Mutating a minibinder against a GP-PDE domain-containing protein

The target is a GP-PDE domain-containing protein: MEIIKHRTNTTKDIDPNLGIEIDIRDYDNELVLSHDHPNKHCEKLENFIQNISKDQLLAINIKSTEIESELKLILNNSKIYNYFTFDWAIPSLAKALTQDIICAFRLSEYEKEIIPNCQWVWVDFFKDIWYDSDFLNSLKKTGLKVALVSPELHNKKSEINKVKDIISSVKIDAICTDHPDLW

The starting binder has 65 residues: SSEAVRRFLAAGFTEDDVQEIRDYIAQGQPDDLIVVKLYLKHLGLSKEQVKALREAVAALRRAMQ

The two are predicted to dock like this:
Amino acid sequence: MEIIKHRTNTTKDIDPNLGIEIDIRDYDNELVLSHDHPNKHCEKLENFIQNISKDQLLAINIKSTEIESELKLILNNSKIYNYFTFDWAIPSLAKALTQDIICAFRLSEYEKEIIPNCQWVWVDFFKDIWYDSDFLNSLKKTGLKVALVSPELHNKKSEINKVKDIISSVKIDAICTDHPDLW
Amino acid sequence: SSEAVRRFLAAGFTEDDVQEIRDYIAQGQPDDLIVVKLYLKHLGLSKEQVKALREAVAALRRAMQ
Repeated sequence: MEIIKHRTNTTKDIDPNLGIEIDIRDYDNELVLSHDHPNKHCEKLENFIQNISKDQLLAINIKSTEIESELKLILNNSKIYNYFTFDWAIPSLAKALTQDIICAFRLSEYEKEIIPNCQWVWVDFFKDIWYDSDFLNSLKKTGLKVALVSPELHNKKSEINKVKDIISSVKIDAICTDHPDLW
Repeated sequence: SSEAVRRFLAAGFTEDDVQEIRDYIAQGQPDDLIVVKLYLKHLGLSKEQVKALREAVAALRRAMQ
């Protein structure tokens, strides 16, 4: 199981022993890293990507529309292939799939649709943990790679041990967390 | 109907669920994907319900071959 450090949006925050989660936005005709509204001080994706190992798993949170072709170009030029993209609006996901971008669809209490041609699934929750070991096992058997969201990302740090128990019998591919030391 | 389909209905699933599984099989969907889709429809299935679901999907596929 890969441990992905949530919100690694600057080069100084890179831990070479972890997977990396970044937030991509467009700013001034460039792709930049920012969870929130971007500004001129945000790190540029093209520069950031030179500071990660090609073997580090890169989880790319999509915060903007109309960025698919530029994202693909940057990833290809830097020879980054160990990645997935997620949190797409559906029209943008459809475009990304036509460009052979490695995509995840999201599942949650509110989003219950399997989207074909994605290689990953991003399994989230917003109210309560709704999945169990049997469900996650079934999901893995479809051939999808599975990434989970650690509960503290939704202010439910007390639920971490519950998720650990659920995944103890399932080969989950990744967990995105603020607390890598707890995984 | 098979014993697996009888257990599936006894576990609280409906004839509409059975027909939906048949439709997915006819569309060429694999067993594991059908199981995931039914789980997502119902959410909160017990371990016994998931087992009954898996067995029903397999039995219906055999019956339709």

All structures and outcomes here are computed rather than measured, with each effect drawn from comparing modelled interfaces.

What happens when the starting binder takes L33->F and K47->R?

Prediction: The pair is predicted to weaken binding. The binder's L33, on helix 3, rests against the target's I114, while K47, on helix 4, only grazes the target's D134. Both mutations keep the residue's general chemistry, yet the new design cannot be placed on the target with confidence, so its contacts offer no explanation. The starting design remains the incumbent, the best so far.

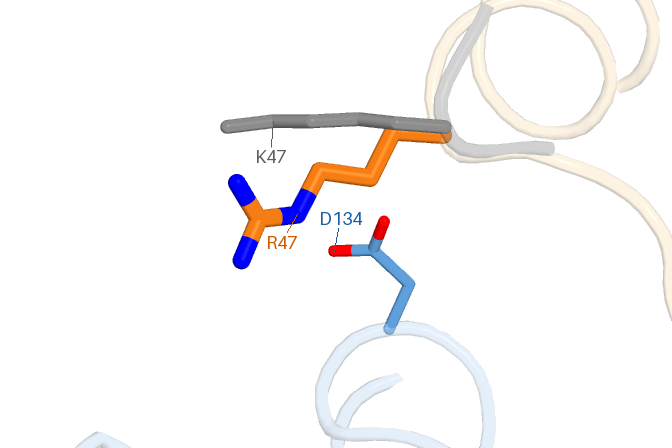
K47->R near the target's D134, overlaid on the earlier pose, with the old side chain gray, the new one orange and the target's residues blue. Here and below, any dashes link polar atoms that lie close in one sampled model; some don't hold up in repeat predictions, and the text doesn't count them.

How does the binder fare with L40->F and L43->I?

Prediction: Predicted binding is greatly reduced, and both mutations are dropped. The binder's L40 nestles among the target's L107, K112, I114, W130 and F135, and L43, in the following loop, also meets K112 and W130. No reliable pose emerges for the mutant. Phenylalanine may be too bulky for that hollow, though the change at 43 could share the blame.

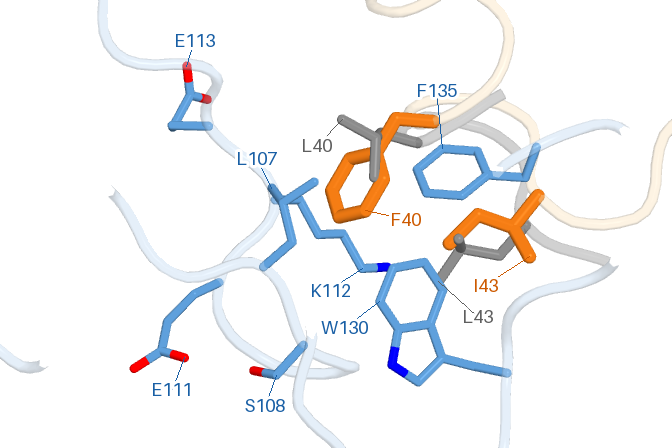
L40->F and L43->I, with target residues including L107, K112, W130 and F135.

What does V50->F do on its own?

Prediction: It is predicted to impair binding, so valine stays. The binder's V50 sits on helix 4, just within reach of the target's D134. With phenylalanine there, the binding mode becomes uncertain. A large nonpolar ring may be hard to accommodate beside a charged carboxylate.

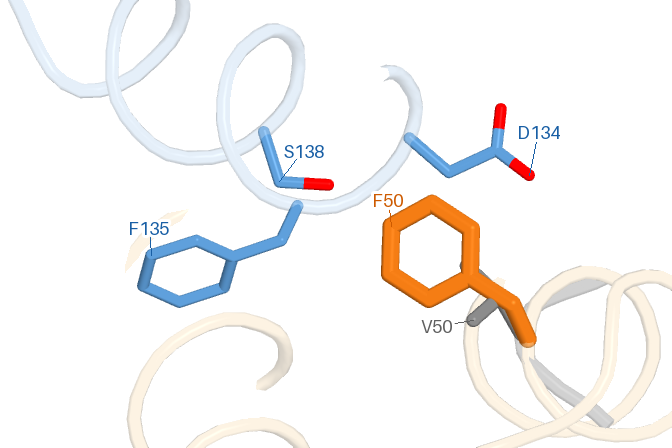
V50->F overlaid on the earlier pose, with the target's D134, F135 and S138.

What about H42->Y and L43->M, in the loop after helix 3?

Prediction: This design is predicted to bind more tightly, and it becomes the incumbent. The binder's M43 lies against the target's K112 and W130, as leucine did, and position 42 makes no lasting contact before or after. Elsewhere, the binder's K47 gains a salt bridge to the target's D134. Flexible methionine may settle better against the tryptophan ring, but neither mutation is tested alone.

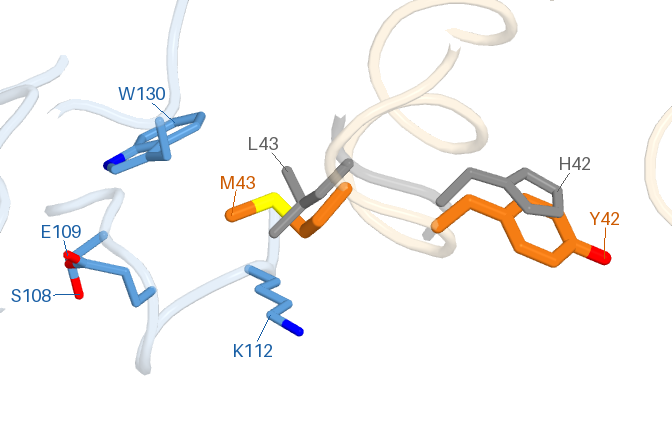
L43->M and H42->Y, with the target's S108, E109, K112 and W130.

What follows from L40->Y together with R54->F?

Prediction: The combination is predicted to be very harmful, and the incumbent stands. Before the change, the binder's L40 fills the hollow by the target's W130 and F135, while R54 hydrogen-bonds to the target's S138, close to the like charge of K141. Afterward there is no trustworthy pose. Tyrosine could crowd the hollow and bury a polar hydroxyl, and phenylalanine cannot make arginine's hydrogen bond.

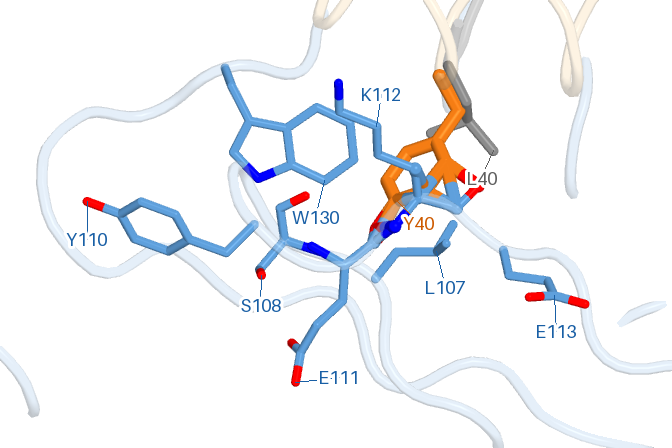
L40->Y among target residues including L107, K112 and W130.

Do A26->S and P30->S make a difference?

Prediction: Predicted binding is improved, and both serines join the incumbent. The binder's position 26 is on helix 2 and position 30 is in the next loop. Neither holds a consistent contact with the target in either design, so the contacts do not explain the gain. An indirect effect on how helix 3 is presented is one possibility.

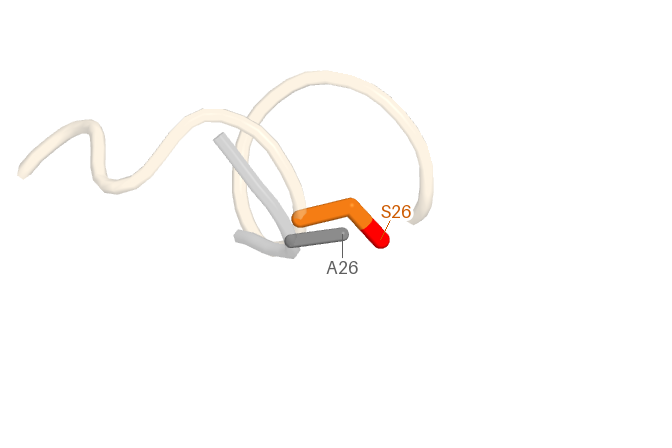
A26->S, with no target residue near enough to be drawn.

How do L40->I and R54->H compare with the incumbent?

Prediction: The design is predicted to bind more weakly and is set aside. The binder's I40 still reaches the target's L107, K112, I114 and F135, but loses W130. H54 merely brushes the target's S138, where arginine made a hydrogen bond. Isoleucine matches leucine in size but branches nearer the backbone, so shape may matter at 40, although the two effects cannot be separated here.

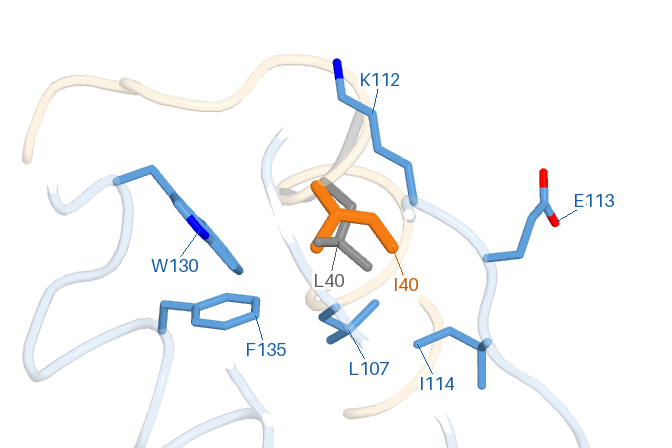
L40->I with the target's L107, K112, E113, I114, W130 and F135.

What if V36->A is paired with R54->E?

Prediction: Together they are predicted to weaken binding sharply, so neither is kept. The binder's V36, on helix 3, touches the target's I114, F135, S138 and L139, whereas alanine reaches only S138. E54 forms a salt bridge with the target's K141, and the binder's M43 shifts from the target's K112 to F135. The lost hydrophobic packing plausibly outweighs the new charge pair.

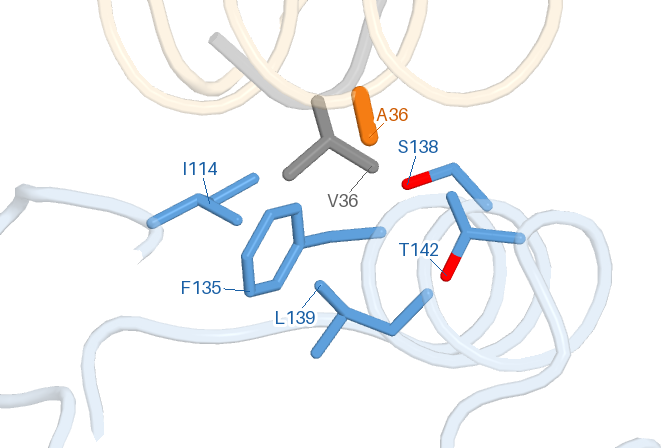
V36->A with the target's I114, F135, S138, L139 and T142.

What is the effect of Y39->R, on helix 3?

Prediction: This mutation is predicted to strengthen binding greatly, and it enters the incumbent. The binder's Y39 hydrogen-bonds to the target's D132 and leans on D134 and F135. Arginine keeps the F135 contact and forms salt bridges with both aspartates, while the binder's R54 gains its own bridge to D134. Arginine seems well matched here, with a hydrocarbon stem for the ring and a broad positive tip for the acids.

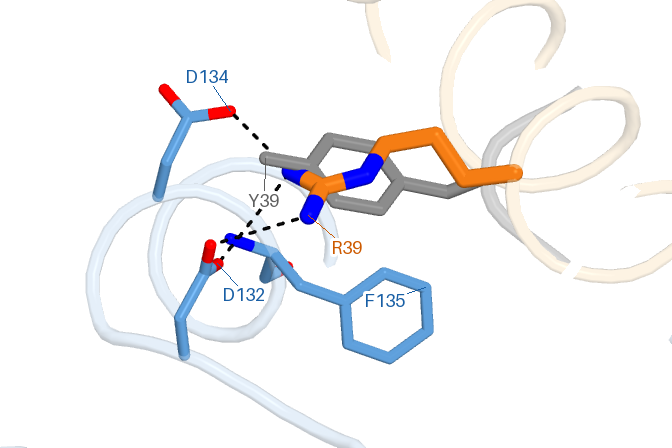
Y39->R with the target's D132, D134 and F135.

And R39->F at the same position?

Prediction: Predicted binding is reduced, so arginine stays. The binder's F39 lies against the target's W130, Y131, D132 and F135, but the salt bridges from position 39 disappear, as does the one from the binder's R54 to the target's D134. Wider packing apparently does not make up for lost charge pairing.

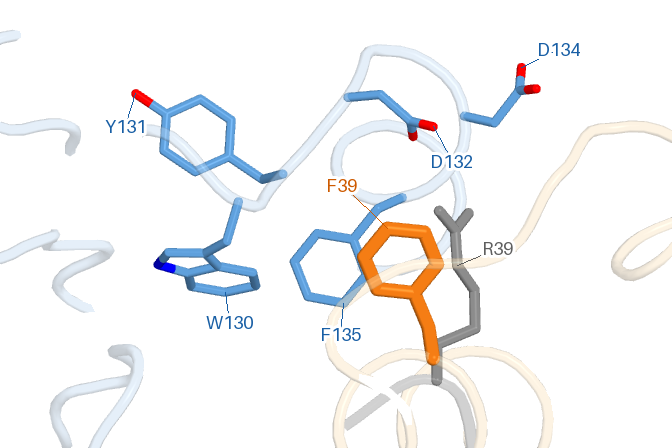
R39->F with the target's W130, Y131, D132, D134 and F135.

Where does L40->F lead when combined with M43->L?

Prediction: The pair is predicted to impair binding severely and is discarded. In the incumbent, L40 occupies its hollow and M43 touches the target's E109, K112 and W130. The mutant finds no convincing placement. Leucine at 43 was compatible with a defined pose in the starting design, which points suspicion at F40. All three designs with a ring at 40 fare badly, though each carries a second mutation.

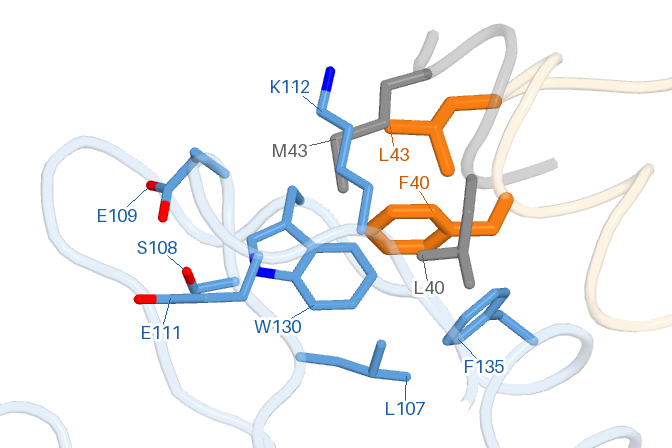
L40->F and M43->L, with target residues including L107, E109, K112, W130 and F135.

How does the interface respond to R39->E?

Prediction: The design is predicted to bind far more weakly, leaving the incumbent in place. The binder's E39 still touches the target's F135 and hydrogen-bonds to S138, but the bridges to D132 and D134 are gone. The binder's V36 also loses the target's I114 and F135, and M43 loses the target's E109. Repulsion from the aspartates probably shifts the helix, disturbing packing beyond the mutated site.

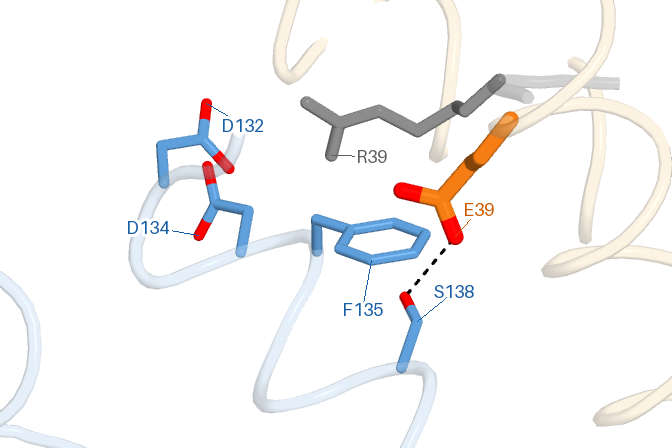
R39->E with the target's D132, D134, F135 and S138.

What does R54->H do by itself?

Prediction: It is predicted to be helpful and is carried forward. At this stage the binder's R54 has a salt bridge to the target's D134 and a hydrogen bond to S138. Histidine instead sits against D134 and hydrogen-bonds to it. The compact ring may fit better with R39 already pairing with that acid. This mutation lost earlier alongside L40->I, which suggests that either isoleucine was responsible or the surroundings matter.

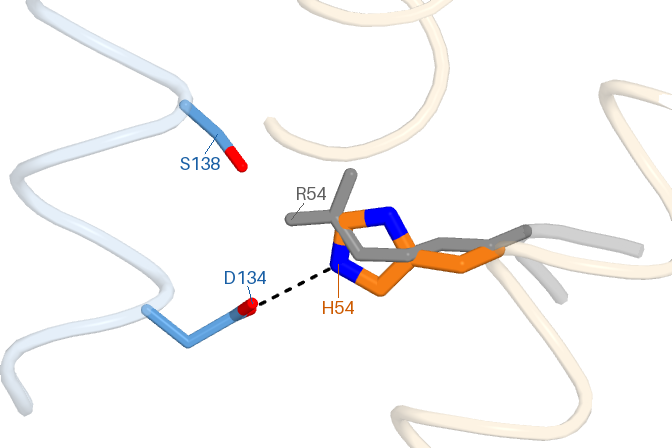
R54->H with the target's D134 and S138.

What comes of V35->H with R39->M?

Prediction: Predicted binding is much reduced, and the incumbent holds. On helix 3, the binder's V35 only skims the target's S138, and histidine finds no stable partner. M39 rests on the target's D134 and F135 but cannot form salt bridges. The binder's H54 loses its hold on D134, although its K47 gains a bridge there. The missing charge at 39 is a likely cause, with H35 possibly contributing.

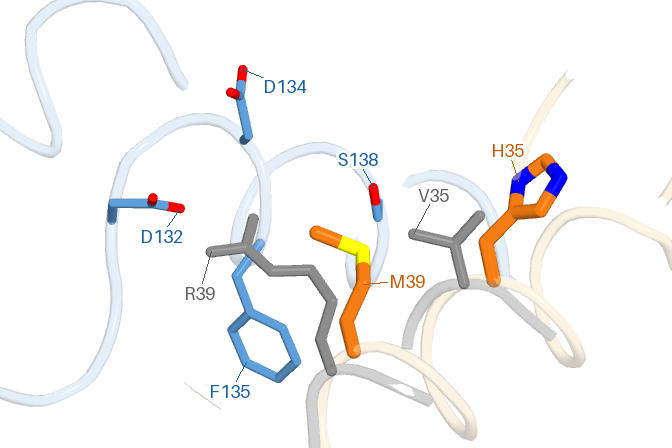
R39->M and V35->H, with the target's D132, D134, F135 and S138.

How does R39->K turn out?

Prediction: Lysine is predicted to weaken binding, so arginine is retained. The binder's K39 bridges to the target's D134, touches F135 and hydrogen-bonds to S138, but misses D132. The binder's H54 and M43 also lose the target's D134 and E109, respectively. Positive charge alone seems insufficient, perhaps because lysine's small tip does not span both aspartates.

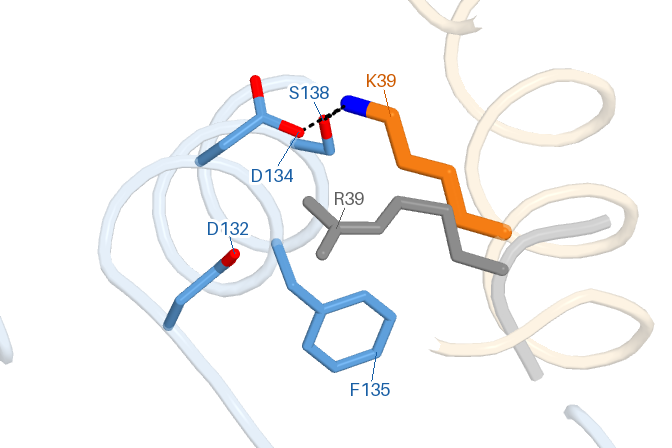
R39->K with the target's D132, D134, F135 and S138.

Does D16->S change anything?

Prediction: Predicted binding is essentially unchanged, and the incumbent keeps D16. This position on the binder's helix 2 has no persistent contact with the target as either aspartate or serine, which fits the neutral result.

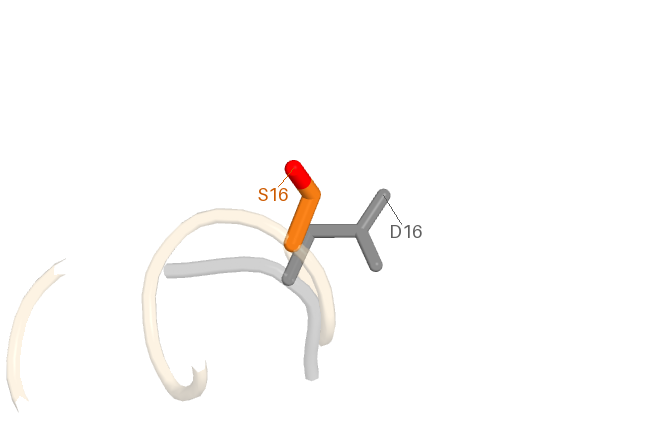
D16->S, with no target residue close enough to show.

What happens with D32->F and L33->R, on helix 3?

Prediction: These mutations are predicted to be very harmful, and neither is adopted. The binder's F32 keeps aspartate's contact with the target's K141 and adds S138. The binder's L33 touches the target's I114 and T142, but arginine retains only I114, and the binder's L40 loses I114 too. A charge beside that hydrophobic residue, or extra bulk at 32, may unseat the helix.

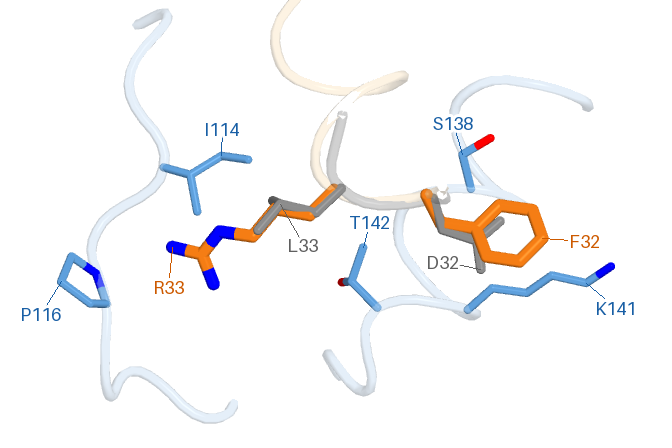
D32->F and L33->R, with the target's I114, P116, S138, K141 and T142.

The best design overall carries A26->S, P30->S, Y39->R, H42->Y, L43->M and R54->H. Its interface is modelled with confidence, and it is predicted to bind far more tightly than the start.

Its sequence is: SSEAVRRFLAAGFTEDDVQEIRDYISQGQSDDLIVVKLRLKYMGLSKEQVKALHEAVAALRRAMQ

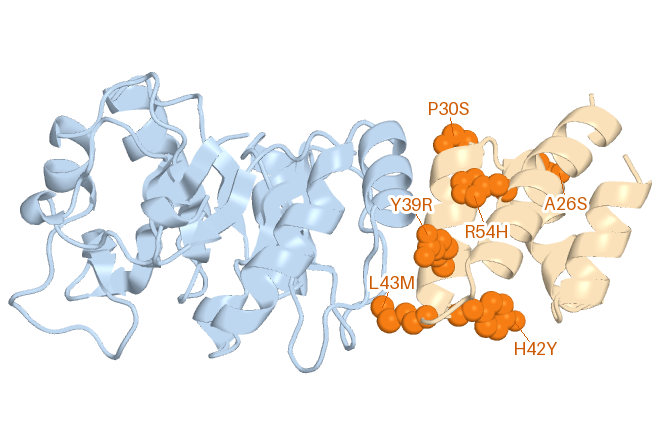
The whole final complex, with the target pale blue, the binder pale orange and the side chains that differ from the start as orange spheres.

The predictions favor a binder whose helix 3 lays medium-sized hydrophobic side chains on the target's patch around I114, W130 and F135. The binder's V36 and L40 form the center, flanked by D32, L33, K37 and the loop residue M43. At the target's neighboring D132 and D134, they favor arginine at binder position 39, which pairs with both acids while resting on F135, supported by a histidine at 54 that hydrogen-bonds to D134. Those two are the only gains traced to single mutations, since M43 arrives with Y42, and S26 with S30.

The predictions argue against tyrosine, phenylalanine, lysine and especially glutamate at binder position 39, and against phenylalanine at 50. With less certainty, because the evidence comes from paired mutations, they also disfavor an aromatic ring or isoleucine at 40, alanine at 36, methionine at 39, and phenylalanine at 32 together with arginine at 33.